# Substitutions in an antibody Fv modelled against the exodeoxyribonuclease VII small subunit

The starting design was an antibody Fv of 237 residues, modelled against a largely helical face of the exodeoxyribonuclease VII small subunit from Bacteria candidate phyla. All structures and binding effects described here were computed, and none was measured.

Target sequence: MSVKNKQTIAEKTAKLDELVAWFDSGDFELEKALDKYTEAEKLAQEIEKDLLALKNNIEIVKAKFTESE

Starting design: VH: QVQLVQSGAEVKKPGSSVKVSCKASGGSFDMYYYSWVRQAPGQGLEWMGGIIAILDRANYAQKFQGRVTITADESTSTAYMELSSLRSEDTAVYYCARRPIPSILKAFLPPGGFGIWGQGTTVTVSS VL: QSALTQPASVSASPGQSITISCTGTSSDVRFGLFVSWYQQHPGKAPKLLIFDVSKRPSGVSHRFSGSKSGNTASLTISGLQAEDEADYYCSSRARGQQVVFGTGTKVTVL

Computed backbone of the complex, before any changes:
């Protein structure tokens, strides 16, 4: 991922919090609910991909230590 | 078969803090929401807060905001709840419980129920 | 934070059916009342009976069923048995990702 486009998982989680909070806010509009849900779903999928990538990196590092014995 | 195993009973003085642990044994830890629920003697269930373990993202009941801290440690498969500035009214059994989050989006939306509960930890606050 | 209101107690004879109501105040739950139900025997942790209004986890008796009408959810226990004597709590998500438990209902088997 490029440095310019990279958000941390924590930053993406904070954005997802804001999107979900919109549904409870005074700004809620039924006409916009589908678009907001789609945006939230896409962001959640990005977080899932980042978590998977982070887990794979951890397993690679663990494998190196196990093999070096 | 997963069990949530909690730390032992505690006797505390007013003004001190207590930290209760909740270890997920015999199963995965990550894709769950861990909740802390207390029950004072003869009273009902009271939610204190919870944590999306894989995101390390906690949220708290308004009543306990500022006094409770909930954390998760993936390396030990353990969730923690720390309650500070203890009062006699905090005497209760403290339960941890968890629900699955089948996707990250579902962690933020209202689904499910808490299917696995710890055995409870009695905290007694006395002068 | 809004409470979910339940009757304080319900009693019936073995073999009868009972229904426990759980009523929420609607302003804090925009997307409807979605409840779970818990059974708690004295000195034990709560046990999940029903989630998402009417879904039963594996291993829970078909004698337990859940339903919803408007702002009221209901747990029905059919074929009441002695071991059903316990406290019962409903629970739901509320505004701001809060979790709310009902006031609790003591079921007595006569």
């Amino acid at each position: 991922m490029s440095v310019k486009n990279k958000q941390t998982i924590a930053e993406k989680t904070a954005k997802l919090d804001e999107l979900v909070a919109w549904f409870d806010s005074g700004d809620f509009e039924l006409e916009k609910a589908l678009d907001k849900y789609t945006e939230a779903e896409k962001l959640a999928q990005e977080i899932e991909k980042d978590l998977l990538a982070l887990k794979n990196n951890i397993e690679i590092v663990k494998a190196k230590f196990t093999e070096s014995e | 078969q997963v069990q949530l195993v909690q730390s032992g009973a505690e006797v505390k003085k007013p003004g001190s803090s207590v930290k209760v642990s909740c270890k997920a044994s015999g199963g995965s830890f990550d894709m769950y929401y861990y909740s802390w629920v207390r029950q004072a003697p003869g009273q009902g269930l009271e939610w204190m807060g919870g944590i999306i373990a894989i995101l390390d993202r906690a949220n708290y009941a308004q009543k306990f905001q500022g006094r409770v801290t909930i954390t998760a440690d993936e390396s030990t498969s353990t969730a923690y709840m720390e309650l500070s500035s203890l009062r006699s009214e905090d005497t209760a059994v403290y339960y941890c419980a968890r629900r699955p989050i089948p996707s990250i989006l579902k962690a933020f939306l209202p689904p499910g129920g808490f299917g696995i509960w710890g055995q409870g930890t009695t905290v007694t606050v006395s002068s | 934070q809004s409470a979910l209101t339940q009757p304080a107690s319900v009693s019936a004879s073995p073999g009868q059916s009972i229904t426990i109501s759980c009523t929420g105040t609607s302003s804090d739950v925009r997307f409807g009342l979605f409840v779970s139900w818990y059974q708690q025997h004295p000195g034990k942790a709560p046990k999940l009976l029903i989630f998402d209004v009417s879904k039963r986890p594996s291993g829970v008796s078909h004698r337990f069923s859940g339903s919803k009408s408007g702002n009221t959810a209901s747990l029905t226990i059919s074929g009441l048995q002695a071991e059903d004597e316990a406290d019962y709590y409903c629970s739901s998500r509320a505004r701001g990702q809060q979790v709310v438990f009902g006031t609790g209902t003591k079921v007595t088997v006569l």

Numbering runs sequentially along each chain. Binder residues are labelled heavy or light, and unlabelled residues belong to the target.

CDR-H3 lay across the helices, with heavy Ile104 against Ala44, Ile47, Glu48 and Leu51, heavy Leu105 against Tyr37, Ala40, Glu41 and Ala44, and heavy Phe108 against Thr13, Leu16, Asp17 and Val20. Salt bridges joined heavy Asp30 (CDR-H1) to Lys55 and heavy Arg57 (CDR-H2) to Asp17. CDR-L1 met Phe23 and Phe28 through light Arg30 and light Phe31, while CDR-L3 hydrogen-bonded to Asp24. Each trial was compared with the baseline, the best design up to that point.

## Trial 1: heavy Arg99→Asp, light Gly96→Arg

The sequence containing heavy Asp99 and light Arg96 was predicted to bind much more tightly, and became the baseline. Heavy position 99, in CDR-H3, had no steady target contact before or after, and light position 96 kept its backbone hydrogen bond to Asp24.

Elsewhere, heavy Leu109 gained Val20 and Phe23, and heavy Met31 gained Glu48. Heavy Arg57 lost Thr13, heavy Ile104 lost Leu51, and light Phe31 lost Phe23. The benefit was probably indirect, perhaps a resettling of CDR-H3.

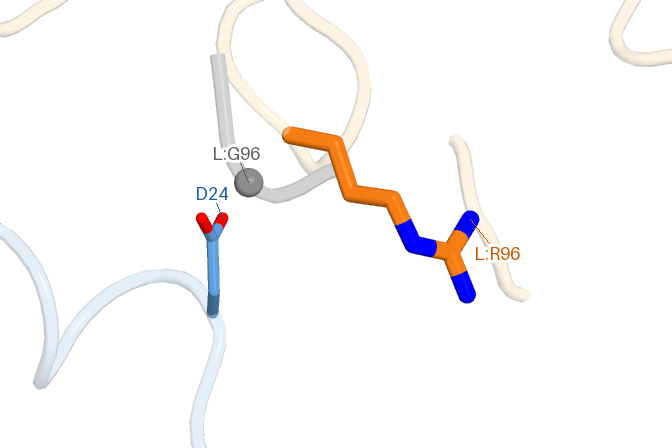
Light Gly96→Arg beside Asp24, with the old side chain gray, the new one orange and the target blue. Dashes in these pictures mark polar contacts in a single prediction; some don't hold up in repeat predictions, and the text doesn't count them.

## Trial 2: heavy Met31→Phe, heavy Pro111→Ile, light Gly32→Ile

Bearing these substitutions, the binder was predicted to bind more strongly, and all three entered the baseline. Heavy Met31 had touched only Glu48, whereas the phenylalanine also covered Leu51 and Leu52. Heavy Ile111 reached Tyr37, which the proline had not. Light Ile32 lacked the glycine's faint contact with Leu30, but neighbouring light Leu33 gained Phe28. Wider burial of nonpolar surface plausibly explained the gain.

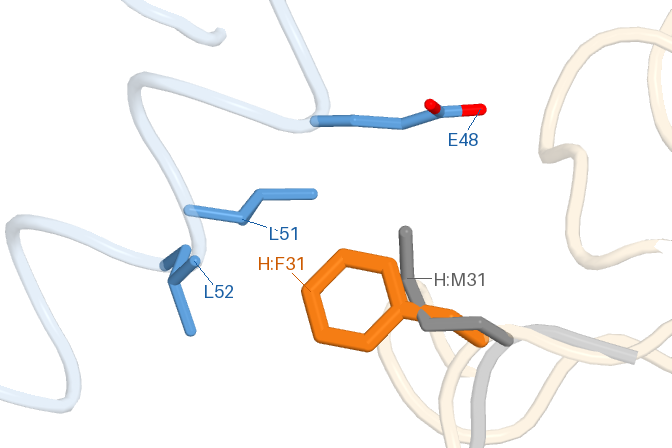
Heavy Met31→Phe with Glu48, Leu51 and Leu52.

## Trial 3: heavy Ile104→Asn, heavy Phe108→Ser

The heavy Asn104, Ser108 variant was predicted to bind far worse and was discarded. It could not be placed reliably on the target, so its contacts were unknown. Small polar side chains presumably made poor replacements for the hydrophobic ones that had covered Ile47, Leu16 and Val20.

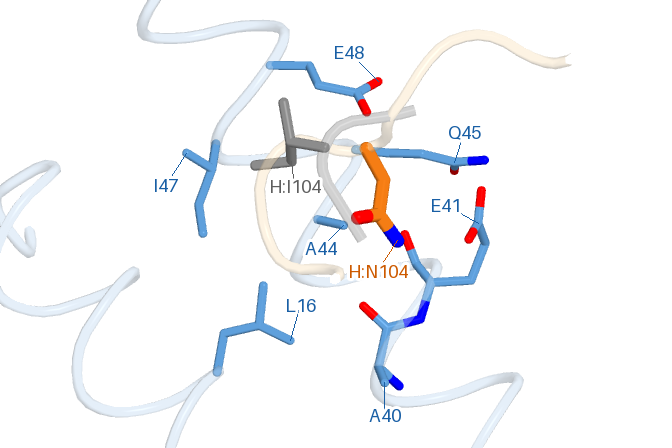
Heavy Ile104→Asn near Ala44, Ile47 and Glu48, with the variant laid onto the earlier design's pose.

## Trial 4: heavy Arg57→Asn, heavy Ile104→Tyr, heavy Leu105→Lys

The sequence containing heavy Asn57, Tyr104 and Lys105 was predicted to bind much more loosely, leaving the baseline unchanged. Its placement was also uncertain. The substitutions removed the charge paired with Asp17, put a bulky ring where isoleucine had met Ala44, and brought a charge to the patch at Tyr37 and Ala40. Any of these could have been costly.

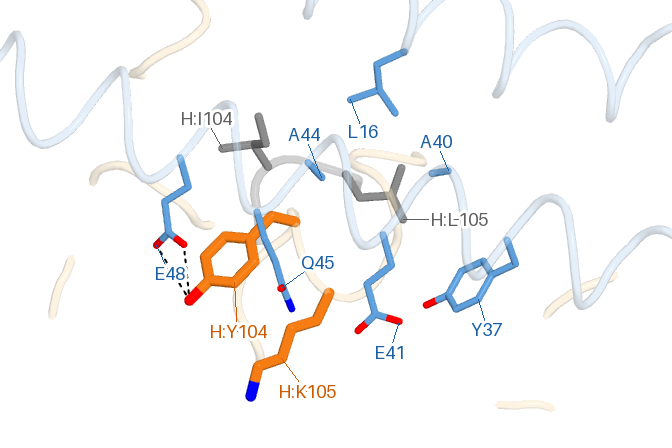
Heavy Ile104→Tyr and heavy Leu105→Lys near Tyr37, Ala40, Glu41, Ala44 and Glu48.

## Trial 5: heavy Leu105→Gly, light Leu33→Ile

With heavy Gly105 and light Ile33, the binder was predicted to bind far less strongly and was set aside. The leucine's packing on Tyr37, Ala40 and Glu41 gave way to a glancing contact with Ala44, and heavy Phe108 lost Val20. Light Ile33 kept Ala33 but released Phe23 and Phe28, although light Phe34 picked up Phe23. Glycine probably left a gap and loosened CDR-H3.

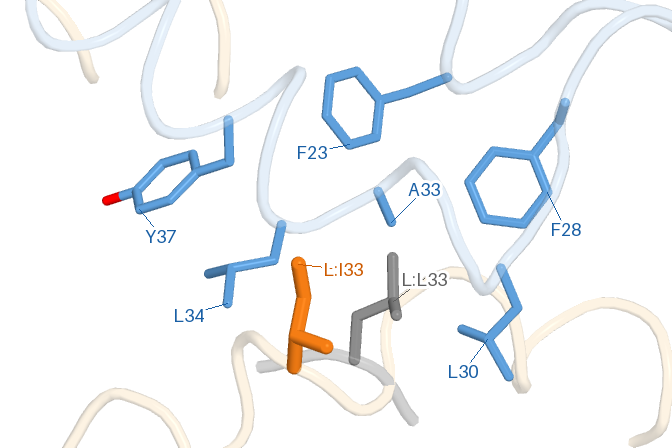
Light Leu33→Ile among Phe23, Phe28 and Ala33.

## Trial 6: heavy Phe31→Tyr, light Phe34→Glu, light Arg95→Tyr

This variant was predicted to bind much worse and was dropped. Heavy Tyr31 hydrogen-bonded to the backbone of Leu51 and Leu52, but packed only on Leu51. Light Glu34 lost the phenylalanine's contact with Tyr37, light Tyr95 stayed against Asp24 without the arginine's hydrogen bond, and light Leu33 lost Phe28. The new hydrogen bonds apparently could not offset these losses.

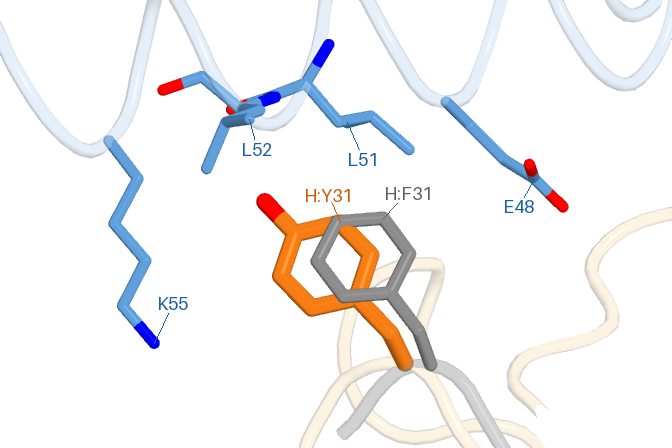
Heavy Phe31→Tyr with Glu48, Leu51, Leu52 and Lys55.

## Trial 7: heavy Phe108→Tyr, heavy Leu109→Ala, light Arg30→Val

The sequence containing heavy Tyr108, heavy Ala109 and light Val30 was predicted to bind far more loosely and was not kept. The tyrosine preserved the phenylalanine's contacts, but the short alanine held only Val20, losing Phe23 and Tyr37. Light Val30 packed on Phe23 and Phe28 without the arginine's hydrogen bonds to the Phe23 and Ser25 backbone, and light Leu33 lost both rings. Thinner coverage of the target's aromatic residues was a likely cause.

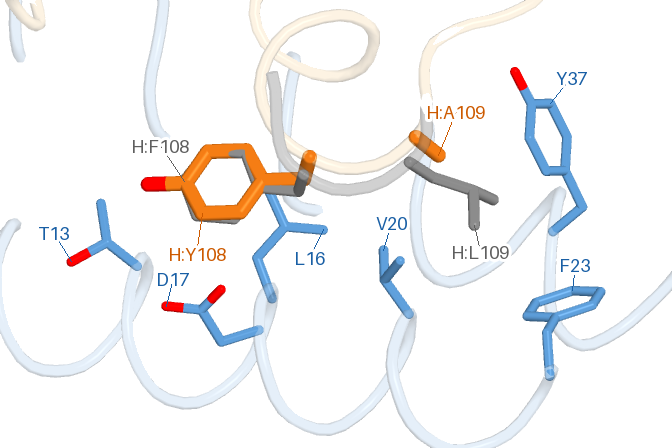
Heavy Phe108→Tyr and heavy Leu109→Ala with Leu16, Val20, Phe23 and Tyr37.

## Trial 8: heavy Ile104→Asn, light Arg30→Trp

Bearing heavy Asn104 and light Trp30, the binder was predicted to bind much less strongly, so the baseline stood. The asparagine touched Ala44 and hydrogen-bonded to its backbone, but gave up Ile47 and Glu48. The tryptophan packed only on Phe23, without the arginine's hydrogen bonds, and light Leu33 lost Phe23 and Phe28. As in trial 3, a polar amide seemed ill suited to heavy position 104, though it was never tested alone.

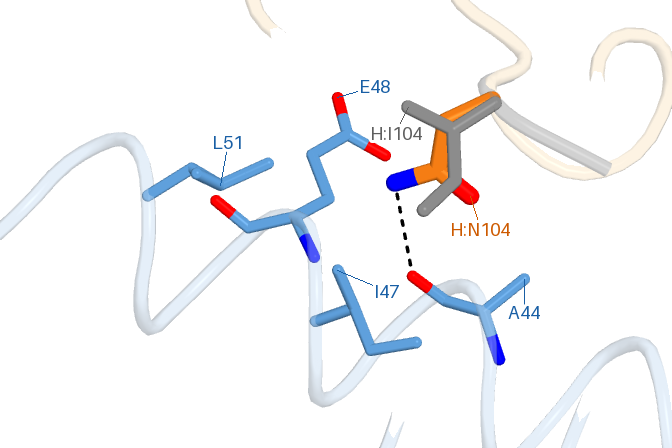
Heavy Ile104→Asn with Ala44, Ile47, Glu48 and Leu51.

## Trial 9: heavy Phe108→Ile, light Leu33→Gly

The heavy Ile108, light Gly33 variant was predicted to bind far worse and was discarded. Isoleucine kept Leu16 and Val20 but lacked the ring's reach to Thr13 and Asp17. Glycine lost all the leucine's packing on Phe23, Phe28 and Ala33. Both substitutions reduced side-chain volume, probably leaving nonpolar surface uncovered.

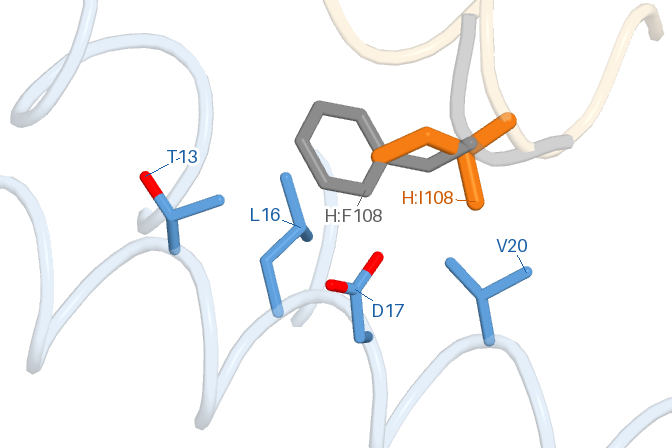
Heavy Phe108→Ile with Thr13, Leu16, Asp17 and Val20.

## Trial 10: light Arg30→Ser, light Leu33→Ile

The sequence containing light Ser30 and Ile33 was predicted to bind about as tightly, and the baseline was retained. Serine kept Phe28 but lost the arginine's hydrogen bonds, and isoleucine again held only Ala33. Light Ile32 gained Leu30 and light Phe34 gained Phe23, perhaps in compensation. The arginine's bonds thus appeared dispensable, and heavy Gly105 became the likelier cause of the loss in trial 5.

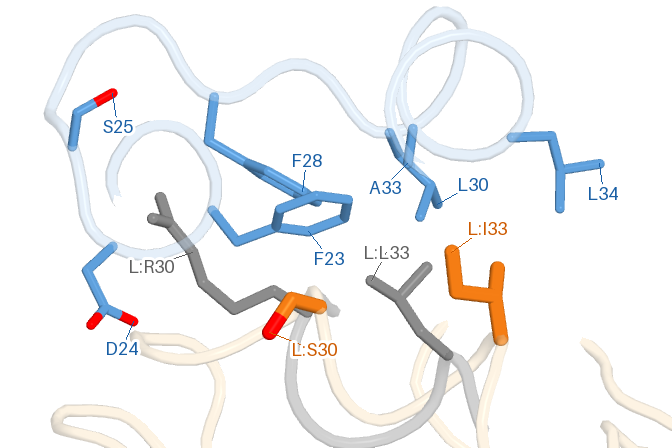
Light Leu33→Ile and light Arg30→Ser near Phe23, Ser25, Phe28 and Ala33.

## Trial 11: heavy Leu105→Trp, light Arg30→Gln

With heavy Trp105 and light Gln30, the binder was predicted to bind far less strongly and was set aside. Glutamine kept Phe28 and the hydrogen bond to Phe23, though not that to Ser25, and light Ile32 gained Leu30. Tryptophan kept Tyr37 but exchanged Ala40 and Glu41 for Ala44. Heavy Phe108 lost Val20, and heavy Leu109 and Ile111 lost Tyr37, suggesting that the large ring displaced its neighbours.

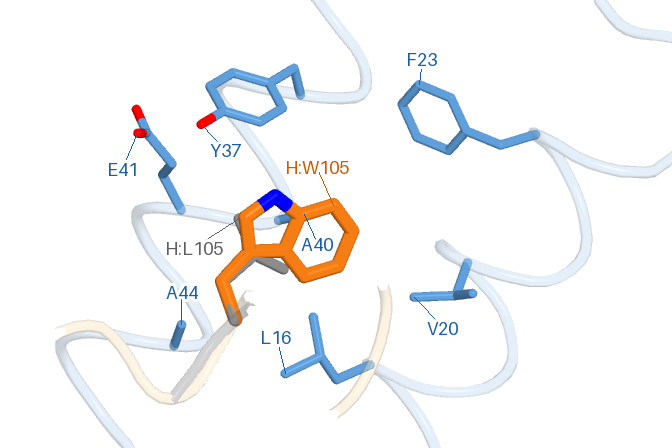
Heavy Leu105→Trp near Val20, Tyr37, Ala40 and Ala44.

## Trial 12: heavy Arg57→Leu, light Arg95→Asn

The heavy Leu57, light Asn95 variant was predicted to bind worse and was dropped. Leucine could not replace the salt bridge to Asp17, and asparagine only brushed Asp24, where arginine had packed and hydrogen-bonded to the backbone. Long, positively charged side chains seemed better matched to these acidic sites.

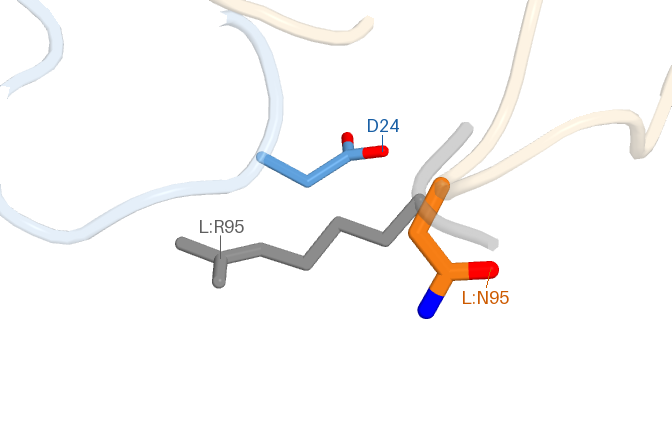
Light Arg95→Asn beside Asp24.

## Trial 13: heavy Phe31→Leu, heavy Ile104→Ser, light Leu33→Val

The sequence containing these substitutions was predicted to bind more loosely and was not kept. Heavy Leu31 held Glu48 but lost Leu51 and Leu52. Heavy Ser104 kept the backbone hydrogen bond to Glu48 and added another, but lost Ala44 and Ile47. Light Val33 made no steady contact, and light Arg30 lost its bond to Ser25. Added polar bonding again seemed a poor exchange for packing.

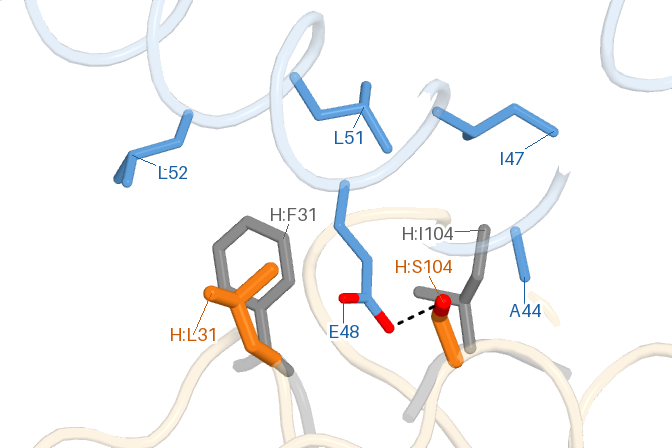
Heavy Ile104→Ser and heavy Phe31→Leu with Ala44, Ile47, Glu48, Leu51 and Leu52.

## Trial 14: heavy Phe31→Met, heavy Ile111→Pro, light Arg96→Gly

Bearing these reversions, the binder was predicted to bind less strongly, so the baseline stood. Methionine kept Glu48 and Leu52 but lost Leu51, and proline lost Tyr37. Light Gly96 preserved the backbone hydrogen bond to Asp24. The lost packing may have mattered, as may the removal of a positive charge near that aspartate.

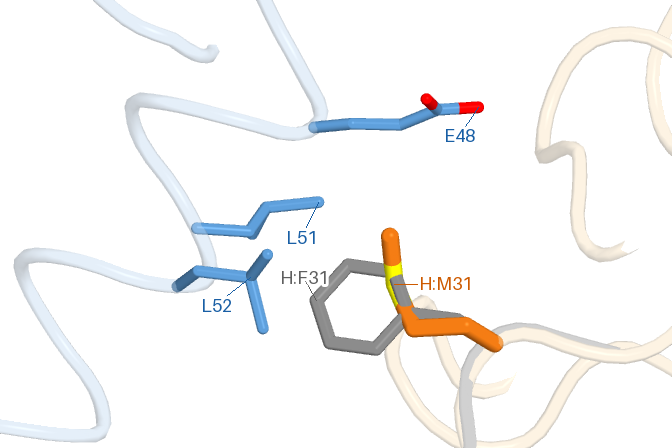
Heavy Phe31→Met with Glu48, Leu51 and Leu52.

## Trial 15: heavy Phe31→Trp, light Arg30→Tyr, light Arg93→Leu

This variant was predicted to bind worse and was discarded. Tryptophan matched the phenylalanine's contacts, and light Tyr30 packed on Phe23 and Phe28 without the arginine's hydrogen bonds. Light Leu93, in CDR-L3, lost a salt bridge to Asp24, a plausible source of the decline. Heavy Leu105 gained Ala44, but heavy Leu109 lost Tyr37 and light Leu33 lost Phe28.

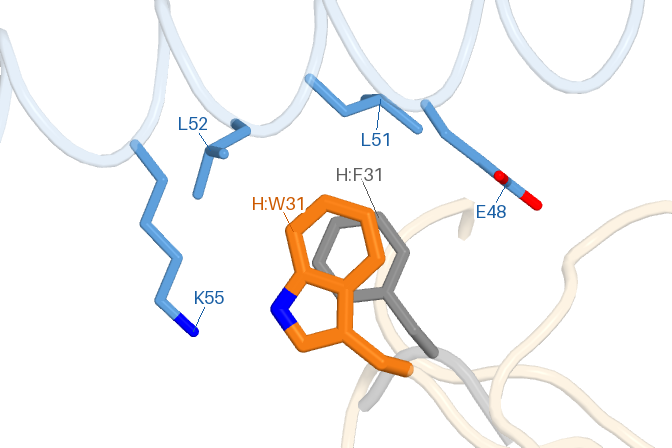
Heavy Phe31→Trp with Glu48, Leu51, Leu52 and Lys55.

## Trial 16: heavy Phe31→Met, heavy Leu109→Met

The sequence containing heavy Met31 and Met109 was predicted to bind with about unchanged tightness, and the baseline was retained. Heavy Met31 again lost Leu51, while heavy Met109, flexible and similar to leucine in size, kept Val20, Phe23 and Tyr37. This suggested that the decline in trial 14 owed more to heavy Pro111 or light Gly96.

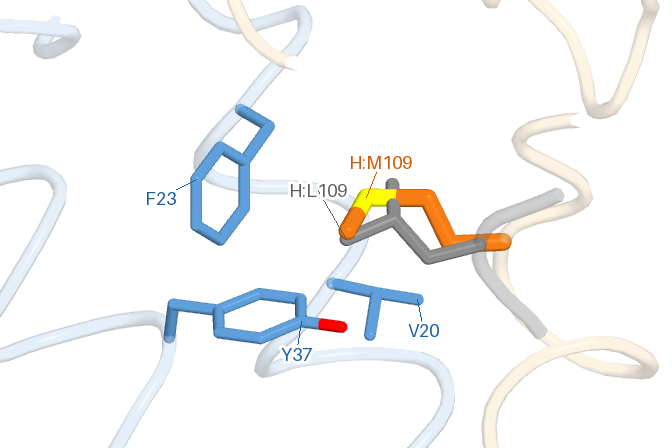
Heavy Leu109→Met with Val20, Phe23 and Tyr37.

## Trial 17: heavy Phe31→Met, heavy Asp99→Arg, light Ile32→Gly

With these reversions, the binder was predicted to bind much less strongly and was set aside. None of the restored residues made steady target contact, so the packing at heavy position 31 vanished. Heavy Ile104 regained Leu51, but heavy Leu109 lost Val20, Phe23 and Tyr37. This largely mirrored trial 1 and suggested that heavy Asp99 helped position CDR-H3, although no variant isolated it.

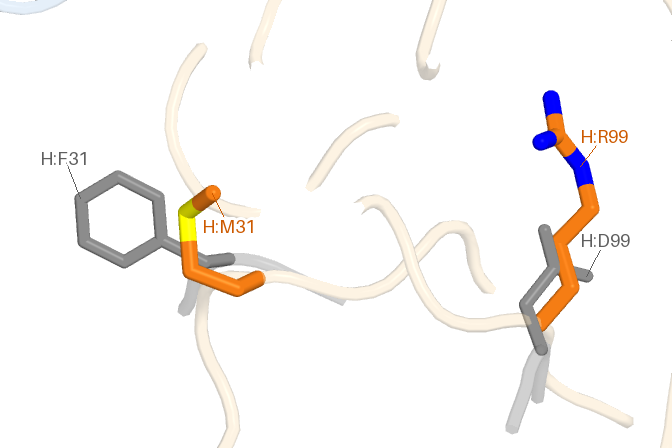
Heavy Phe31→Met and heavy Asp99→Arg, with the old binder laid onto the new pose and no target residue close enough to draw.

## The resulting design

The best design overall came from trial 2. It carried heavy Met31→Phe, Arg99→Asp and Pro111→Ile, with light Gly32→Ile and Gly96→Arg. Its interface was modelled with confidence, and it was predicted to bind far better than the starting design.

Final sequence: VH: QVQLVQSGAEVKKPGSSVKVSCKASGGSFDFYYYSWVRQAPGQGLEWMGGIIAILDRANYAQKFQGRVTITADESTSTAYMELSSLRSEDTAVYYCARDPIPSILKAFLPIGGFGIWGQGTTVTVSS VL: QSALTQPASVSASPGQSITISCTGTSSDVRFILFVSWYQQHPGKAPKLLIFDVSKRPSGVSHRFSGSKSGNTASLTISGLQAEDEADYYCSSRARRQQVVFGTGTKVTVL

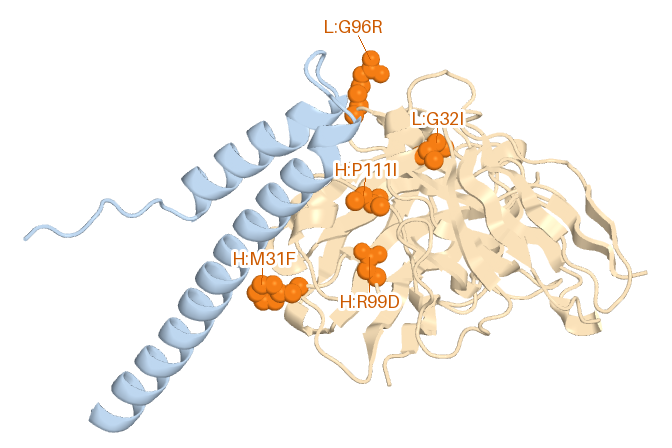
The final complex, with the target pale blue, the binder pale orange and side chains that differ from the start as orange spheres.

## What this target wants from a binder

The predictions favored a closely fitted hydrophobic CDR-H3, although every trial combined substitutions and individual preferences remained inferences. The preferred residues were heavy Ile104 against Ala44 and Ile47, heavy Leu105 against Tyr37 and Ala40, heavy Phe108 over Leu16 and Val20, and heavy Ile111 on Tyr37. Leucine or methionine at heavy position 109 spanned Val20, Phe23 and Tyr37. Heavy Asp99 appeared to support this loop without touching the target.

At the margins, the predictions favored arginine at heavy position 57 for Asp17 and at light positions 93 and 95, and perhaps 96, for Asp24. They also favored nonpolar cover from heavy position 31 on the Leu51 and Leu52 patch, and from light positions 33 and 34 near Phe23, Ala33 and Tyr37. Heavy position 31 tolerated methionine, and light positions 30 and 33 together tolerated serine and isoleucine.

The predictions argued against polar residues at heavy position 104, glycine, lysine or tryptophan at heavy position 105, smaller side chains at heavy positions 108 and 109, and removal of the arginines facing Asp17 and Asp24. New hydrogen bonds did not rescue the variants that gave up hydrophobic packing.